Q: The target is the ATPase component of a bacterial ABC-type nitrate/sulfonate/bicarbonate transport system, and the design is a 63-residue minibinder.

Target sequence: MSELAYQPGRDAAPVVARLSRVGKRYGDNAVLDHIDFTVRKGESVALVGPSGTGKTTLLRLLAGLESASSGRTEVSANTSVVFQEPRLIQALRVWKNVLLDDAHKPDAKERARAALQDVGLEDKLTSWPVSLSGGQAQRVAVARALYRRPDLMLLDEPFSALDAFTRRSVQNLVLKLWAKYAFGLVIVTHDLDEALIVADRIVILSKGRICYEAQVNLPRERDVTSLEFNALKRDLLKQFSLSLS

Starting design: MDDEREEALLELLRELFKMSETGISRSAIYHAMYKKGREYGDLDEIFRVFLRASREYARRRRQ

Computed backbone of the complex, before any changes:
């Protein structure tokens, strides 16, 4: 007998979100049905699917903004959300937008500066939101979300309103922060390139169910022009098409 | 914003802050407030109500 049996699966990172057999209904309209979904600290997951398949509802359940109709939800209370629109209050300076109700605390500006340094906007500390580009505004929203040091960050179509260069820049920023702070990350997107750039794991939602799930086996700093990337993209497009049945 | 809507919003926020002890995040409370602010009008007024609810909650925790 061998006393040195291989231990494949070292200590797994803590679970930060778990949905077990979750369903969601609005009256007679079943939007989600029998969802099993788990996210771990330091994991990145992309949730993709056609419009109207329950992606936003699933994200709202993870955020604690909706209750499940059936099944069990276990999600860290320390969760932050970044939406497509940055949701900055125009009458507050950038540093107050980052801190929200912590803005009254001692050393508030220094805490905000530290948060803005993470997103490369420390020079915008005292600026007004109207002076920001769309990409800068979204970086402020990321800093606001990160200020609370979440266990889980949820991104809801976070870059779809940005031009291609700005989108790539903010995507790279989020990936850098994800690697640095090791939070769980869930991105809801309809952009398959974005899903393949950002996520270690892709989940396709169709008709209220998870119909496909795959690991993204690409090294980081993913090159959208490479043969390996585009081979995976073709496979993902095939599965997405099959999900439409 | 009229006084009835302000009082309704304050009561909602009190409940949300109370729930933050058991599973809703401060980020989620802010985004619930933001969504309601679009319904009620001026986001600056809504944020002032948010600050009031936050201070009341902090005071209660201190005893």
């Amino acid at each position: 007998m061998s006393e040195l049996a291989y231990q494949p699966g070292r200590d797994a990172a803590p679970v930060v979100a778990r949905l077990s057999r979750v369903g969601k209904r609005y009256g007679d309209n079943a939007v989600l049905d029998h969802i099993d979904f788990t996210v771990r600290k330091g994991e990145s997951v992309a949730l993709v699917g056609p419009s109207g398949t329950g992606k936003t509802t699933l994200l709202r359940l993870l955020a604690g903004l909706e209750s499940a109709s059936s099944g069990r939800t276990e999600v860290s209370a320390n969760t932050s959300v970044v939406f497509q629109e940055p949701r900055l209050i125009q009458a507050l300076r950038v540093w107050k937008n980052v801190l929200l109700d912590d803005a009254h605390k001692p050393d508030a500006k220094e805490r905000a500066r530290a948060a803005l340094q993470d997103v490369g906007l420390e020079d915008k500390l005292t600026s007004w939101p109207v002076s920001l580009s769309g990409g800068q505004a979204q970086r402020v929203a990321v800093a606001r979300a990160l200020y609370r040091r979440p266990d889980l960050m949820l991104l809801d179509e976070p870059f779809s309103a940005l031009d291609a260069f700005t989108r790539r820049s903010v995507q790279n920023l989020v990936l850098k922060l994800w690697a640095k702070y090791a939070f769980g990350l869930v991105i809801v997107t309809h952009d398959l390139d974005e899903a393949l750039i950002v996520a270690d794991r892709i989940v396709i939602l169709s008709k209220g169910r998870i119909c496909y799930e795959a690991q993204v086996n690409l090294p980081r700093e993913r090159d959208v022009t490479s043969l390996e990337f585009n081979a995976l993209k073709r496979d993902l497009l095939k599965q997405f098409s099959l999900s439409l049945s | 914003m009229d006084d009835e809507r302000e009082e309704a919003l304050l009561e909602l926020l009190r409940e949300l802050f109370k729930m933050s002890e058991t599973g809703i995040s401060r980020s989620a409370i802010y985004h619930a407030m933001y969504k309601k602010g679009r319904e009620y009008g001026d986001l600056d007024e809504i944020f002032r109500v948010f600050l009031r609810a936050s201070r009341e909650y902090a005071r209660r925790r201190r005893q």

How does the binder sit on the target?

A: All structures and binding effects here are predicted by computation, and none is measured. The binder's second helix supplies many of the contacts. Its S27, Y30, H31 and Y34 lie along the target stretch from S80 to R87, while its R26 forms a salt bridge with target D101. On the third helix, F47 rests against target I89, L92 and L100, and binder F50, L51 and S54 gather around target D101.

Q: With that as the working design, what does Y34→A do?

A: Predicted binding is much weaker. The tyrosine hydrogen-bonds to target E85 and lies against target R87. Alanine has neither the hydroxyl nor the ring for these contacts, which may be why the variant cannot be placed reliably on the target.

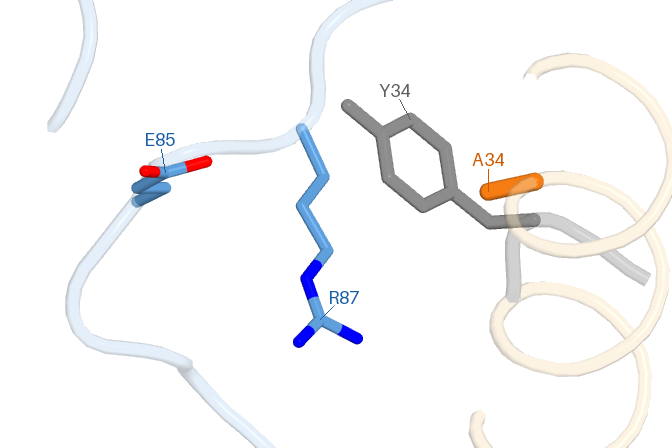
Y34→A beside target E85 and R87, with the old side chain gray, the new one orange and target residues blue. These views use one predicted model apiece and draw its polar contacts as dashes; the text goes by what most predictions agree on, which may be fewer bonds.

Q: What about L51→K, on the third helix?

A: This variant is also predicted to bind far more weakly. Leucine sits against target D101, and with lysine the binding position becomes uncertain. A positive charge near aspartate sounds attractive, but the site may need nonpolar packing more.

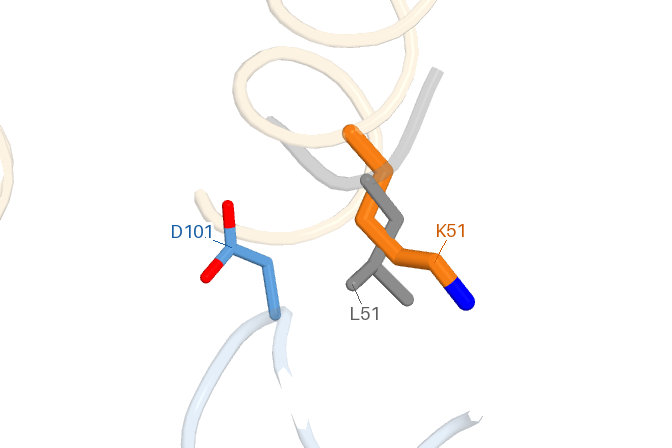
L51→K next to target D101.

Q: And Y34→R?

A: It greatly weakens predicted binding, so the tyrosine stays. No dependable arrangement of the complex emerges. Arginine could in principle pair with target E85, but it would probably put a positive charge where the ring meets target R87.

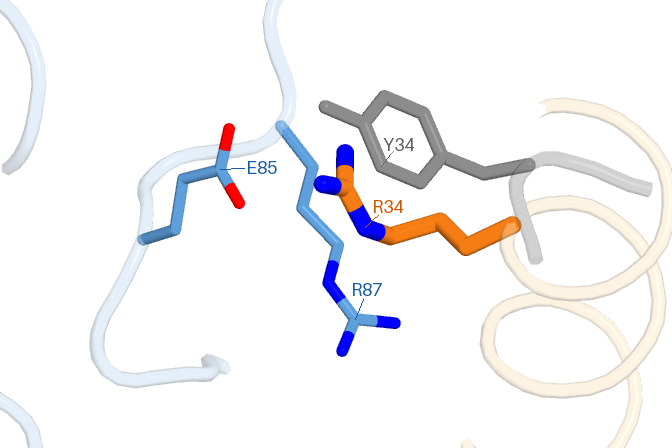
Y34→R laid onto the working design's pose, with target E85 and R87.

Q: What happens with A32→K, on the second helix?

A: Predicted binding is much stronger, and this becomes the working design. Alanine has no lasting contact, whereas lysine reaches target L65, lying against it and hydrogen-bonding to its backbone. Binder H31 also gains contacts with target V81 and R87, and binder R26 with target R148, suggesting that the whole helix seats better.

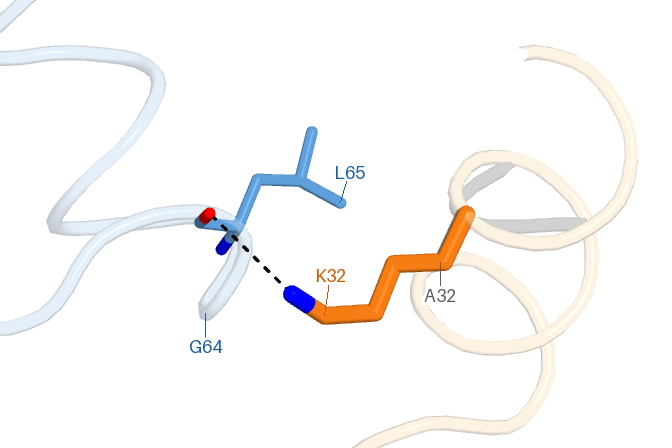
A32→K with target G64 and L65.

Q: How does F17→L, on the first helix, fare?

A: Modelled binding falls sharply, so F17 is retained. The phenylalanine only grazes target D101, leucine makes no regular contact, and binder A28 now meets target L65. These contacts do not explain the loss, though the ring may help hold the binder's helices together.

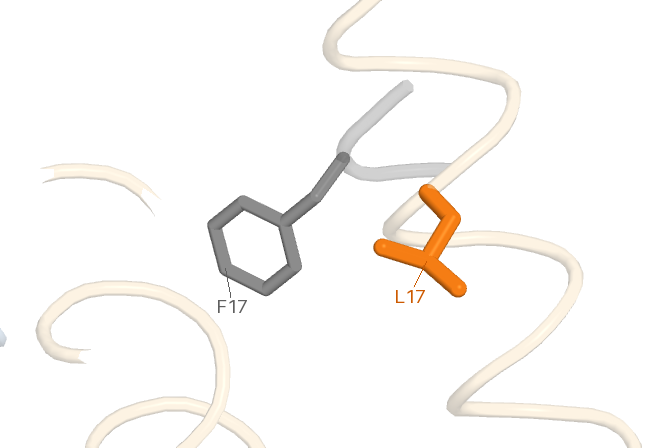
F17→L with the old binder laid onto the new pose and no target residue near enough to draw.

Q: Suppose F17→D comes together with G23→M?

A: The pair makes predicted binding much weaker and is dropped. Binder F17 and the loop residue G23 only brush target D101 and A77, respectively, yet the variant has no trustworthy placement. A charge among the helices or the loss of a flexible glycine could disturb the fold, but the effects cannot be separated.

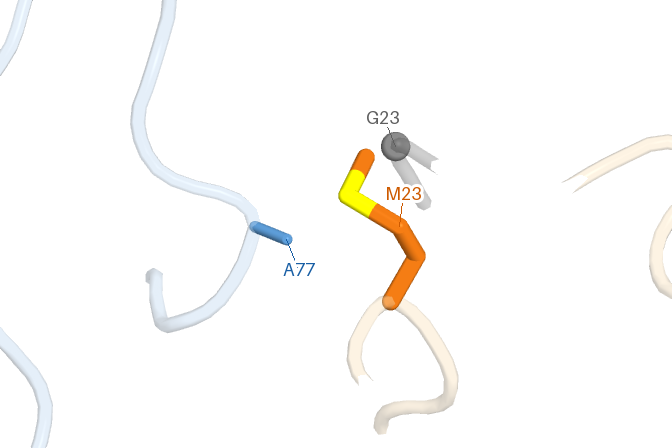
G23→M laid onto the working design's pose, near target A77.

Q: What does reversing a charge with K35→E do?

A: It strengthens predicted binding and joins the working design. This second-helix lysine, close to target R60 at the start, has no stable partner by now. Glutamate forms salt bridges with target R60 and R87, so an acid appears to suit this positive patch. Binder H31 also picks up contact with target L65.

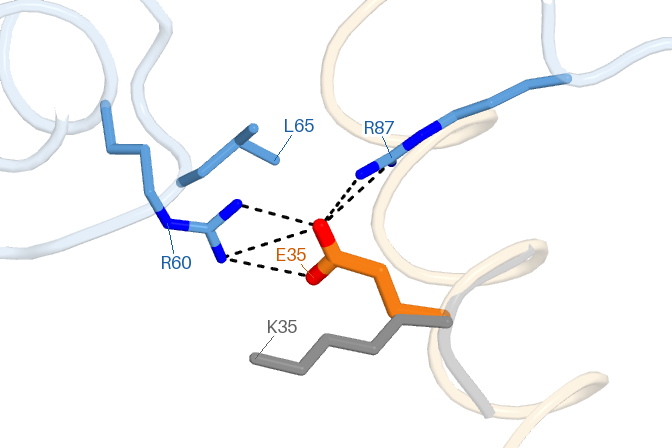
K35→E among target R60, L65 and R87.

Q: How about K32→S with D44→K?

A: Predicted binding is essentially unchanged, and neither is kept. The short serine loses the backbone hydrogen bond to target L65 and most of the contact, while the new lysine on the third helix settles against target A91. A gain may offset a loss, or K32 may matter less with E35 present.

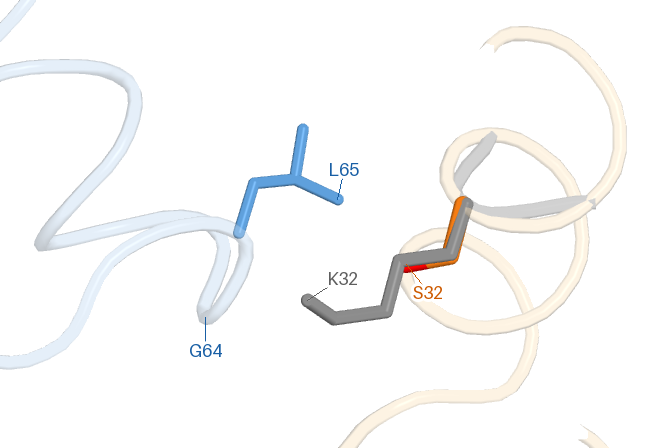
K32→S beside target G64 and L65.

Q: Does L43→T, on the third helix, make a difference?

A: Expected binding stays about level, so the working design keeps leucine. That leucine has no persistent target contact here, and threonine just skims target I89. Binder Y34 also comes to rest against I89, with no evident benefit.

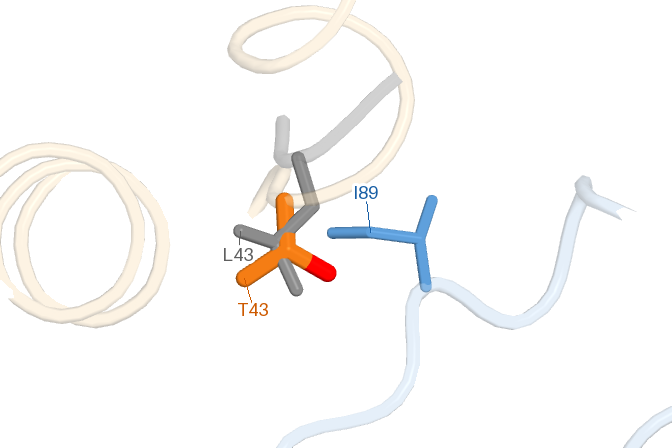
L43→T near target I89.

Q: What comes of F17→N plus Y34→I?

A: Much weaker predicted binding, and both are set aside. Isoleucine still meets target R87 but cannot hydrogen-bond to target E85, and asparagine finds no steady partner. Binder K32 also loses its hold on target L65, and binder S54 its hydrogen bond to target D101, while binder R38 approaches the like-charged target R87. Either change could be responsible.

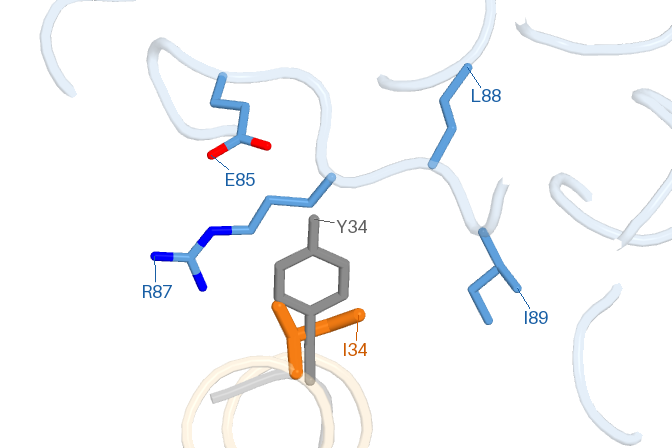
Y34→I with target E85, R87, L88 and I89.

Q: And I24→L combined with E45→R?

A: The variant is predicted to bind more strongly, and both changes carry forward. In the binder's loop, isoleucine scarcely reaches target G64 and A77, whereas leucine, which branches farther from the backbone, fits against G64. Position 45, on the third helix, has no consistent target contact either way. The leucine offers the visible explanation, but its effect is not isolated.

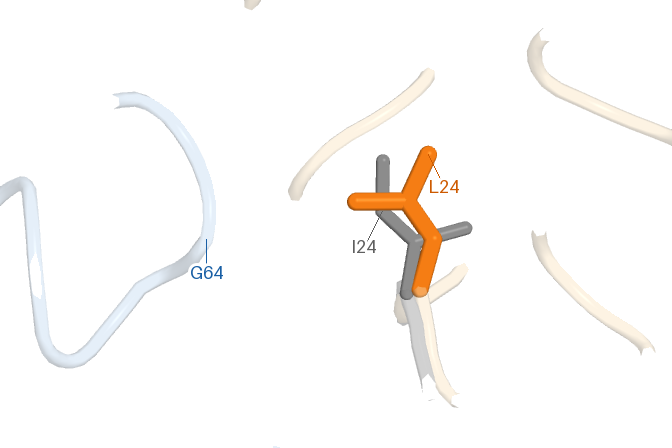
I24→L next to target G64.

Q: What follows from G23→W and S54→H?

A: Predicted binding weakens, so the working design stands. Tryptophan makes only glancing contact with target G64 and A77, and histidine keeps serine's hydrogen bond and packing with target D101. The contacts give no clear cause; added bulk or a less flexible loop might contribute.

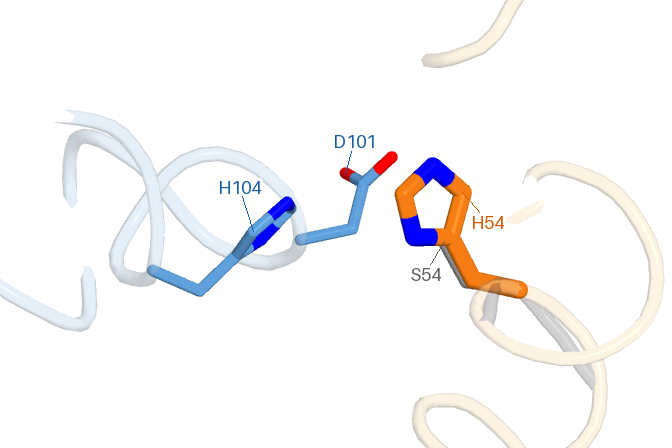
S54→H beside target D101 and H104.

Q: How does E35→W do alongside L51→Y?

A: Together they give weaker predicted binding and are not adopted. Tryptophan still leans on target R87 but gives up the salt bridges to it and to target R60, a plausible cost. Tyrosine keeps contact with target D101 and adds target A103. Elsewhere, binder K32 loses its hydrogen bond to target L65, and binder Y34 its packing against target E85.

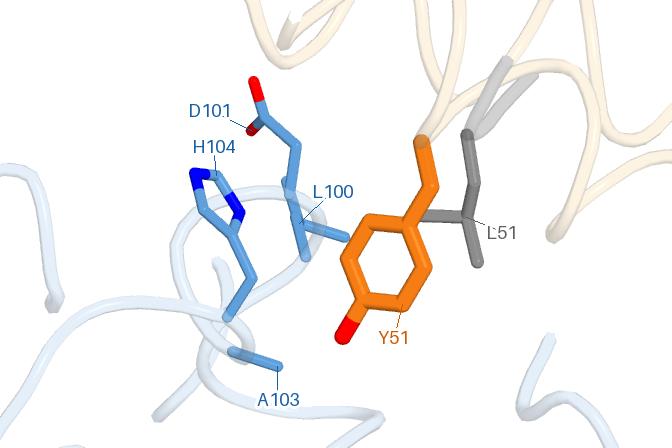
L51→Y with target L100, D101, A103 and H104.

Q: What if L43→T is paired with I46→A?

A: Predicted binding is stronger, and both enter the working design. Binder L43 by now lies against target I89, and threonine loosens that contact; position 46 has no settled target contact before or after. Nearby, binder D44 gains packing and a backbone hydrogen bond with target A91, although binder K32 nears the positive target R60. Smaller side chains may let the third helix sit differently. L43→T alone is neutral in an earlier working design, so the gain could reflect I46→A, the pairing or the changed surroundings.

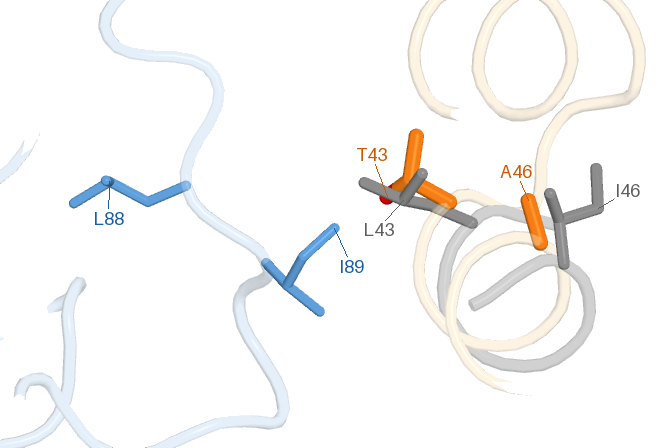
L43→T and I46→A near target L88 and I89.

Q: What about K32→R with L51→F?

A: There is little difference in predicted binding, and neither is taken up. Arginine stays against target L65, shedding both the backbone hydrogen bond and the closeness to target R60. Phenylalanine keeps contact with target D101 and reaches target H104, to which binder R55 now hydrogen-bonds. These gains and losses may cancel.

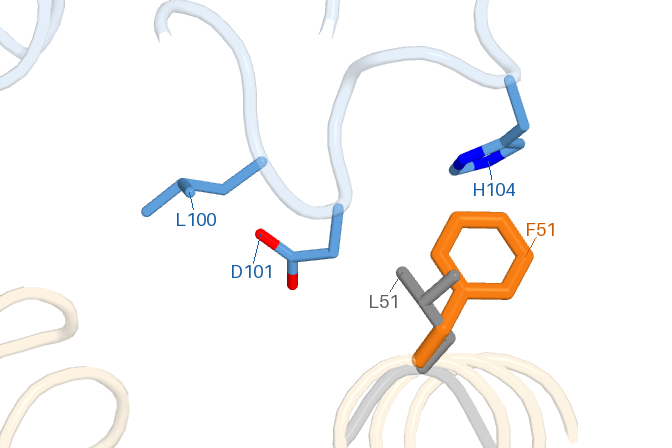
L51→F beside target L100, D101 and H104.

Q: Which design ranks highest overall?

A: The one carrying I24→L, A32→K, K35→E, L43→T, E45→R and I46→A. Its predicted binding is much stronger than the starting design's, and its interface is modelled with confidence.

Its sequence: MDDEREEALLELLRELFKMSETGLSRSAIYHKMYEKGREYGDTDRAFRVFLRASREYARRRRQ

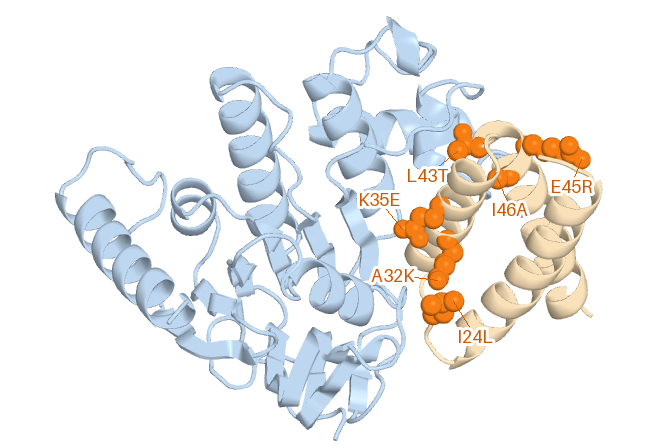
The whole final complex, with the target pale blue, the binder pale orange and side chains that differ from the start as orange spheres.

Q: So what does this target want from a binder?

A: On the binder's second helix, the predictions favor tyrosine at 34 to engage target E85 and R87, and an acid at 35 between target R60 and R87. They also favor lysine at 32 reaching target L65, though serine and arginine are tolerated there in paired changes. Binder S25, S27, Y30 and H31 hydrogen-bond to the target's backbone, R26 pairs with target D101, and F47 covers a hydrophobic patch, but no variant tests these.

Around that core, the predictions favor leucine or perhaps phenylalanine at binder position 51, beside target D101. Binder L24 with R45, and T43 with A46, are supported only as pairs. The predictions argue against lysine at 51 and against replacing Y34 or F17, even though F17 hardly meets the target. Bulky residues at 23, 35 and 54 also appear only in variants with weaker predicted binding, though always alongside another change.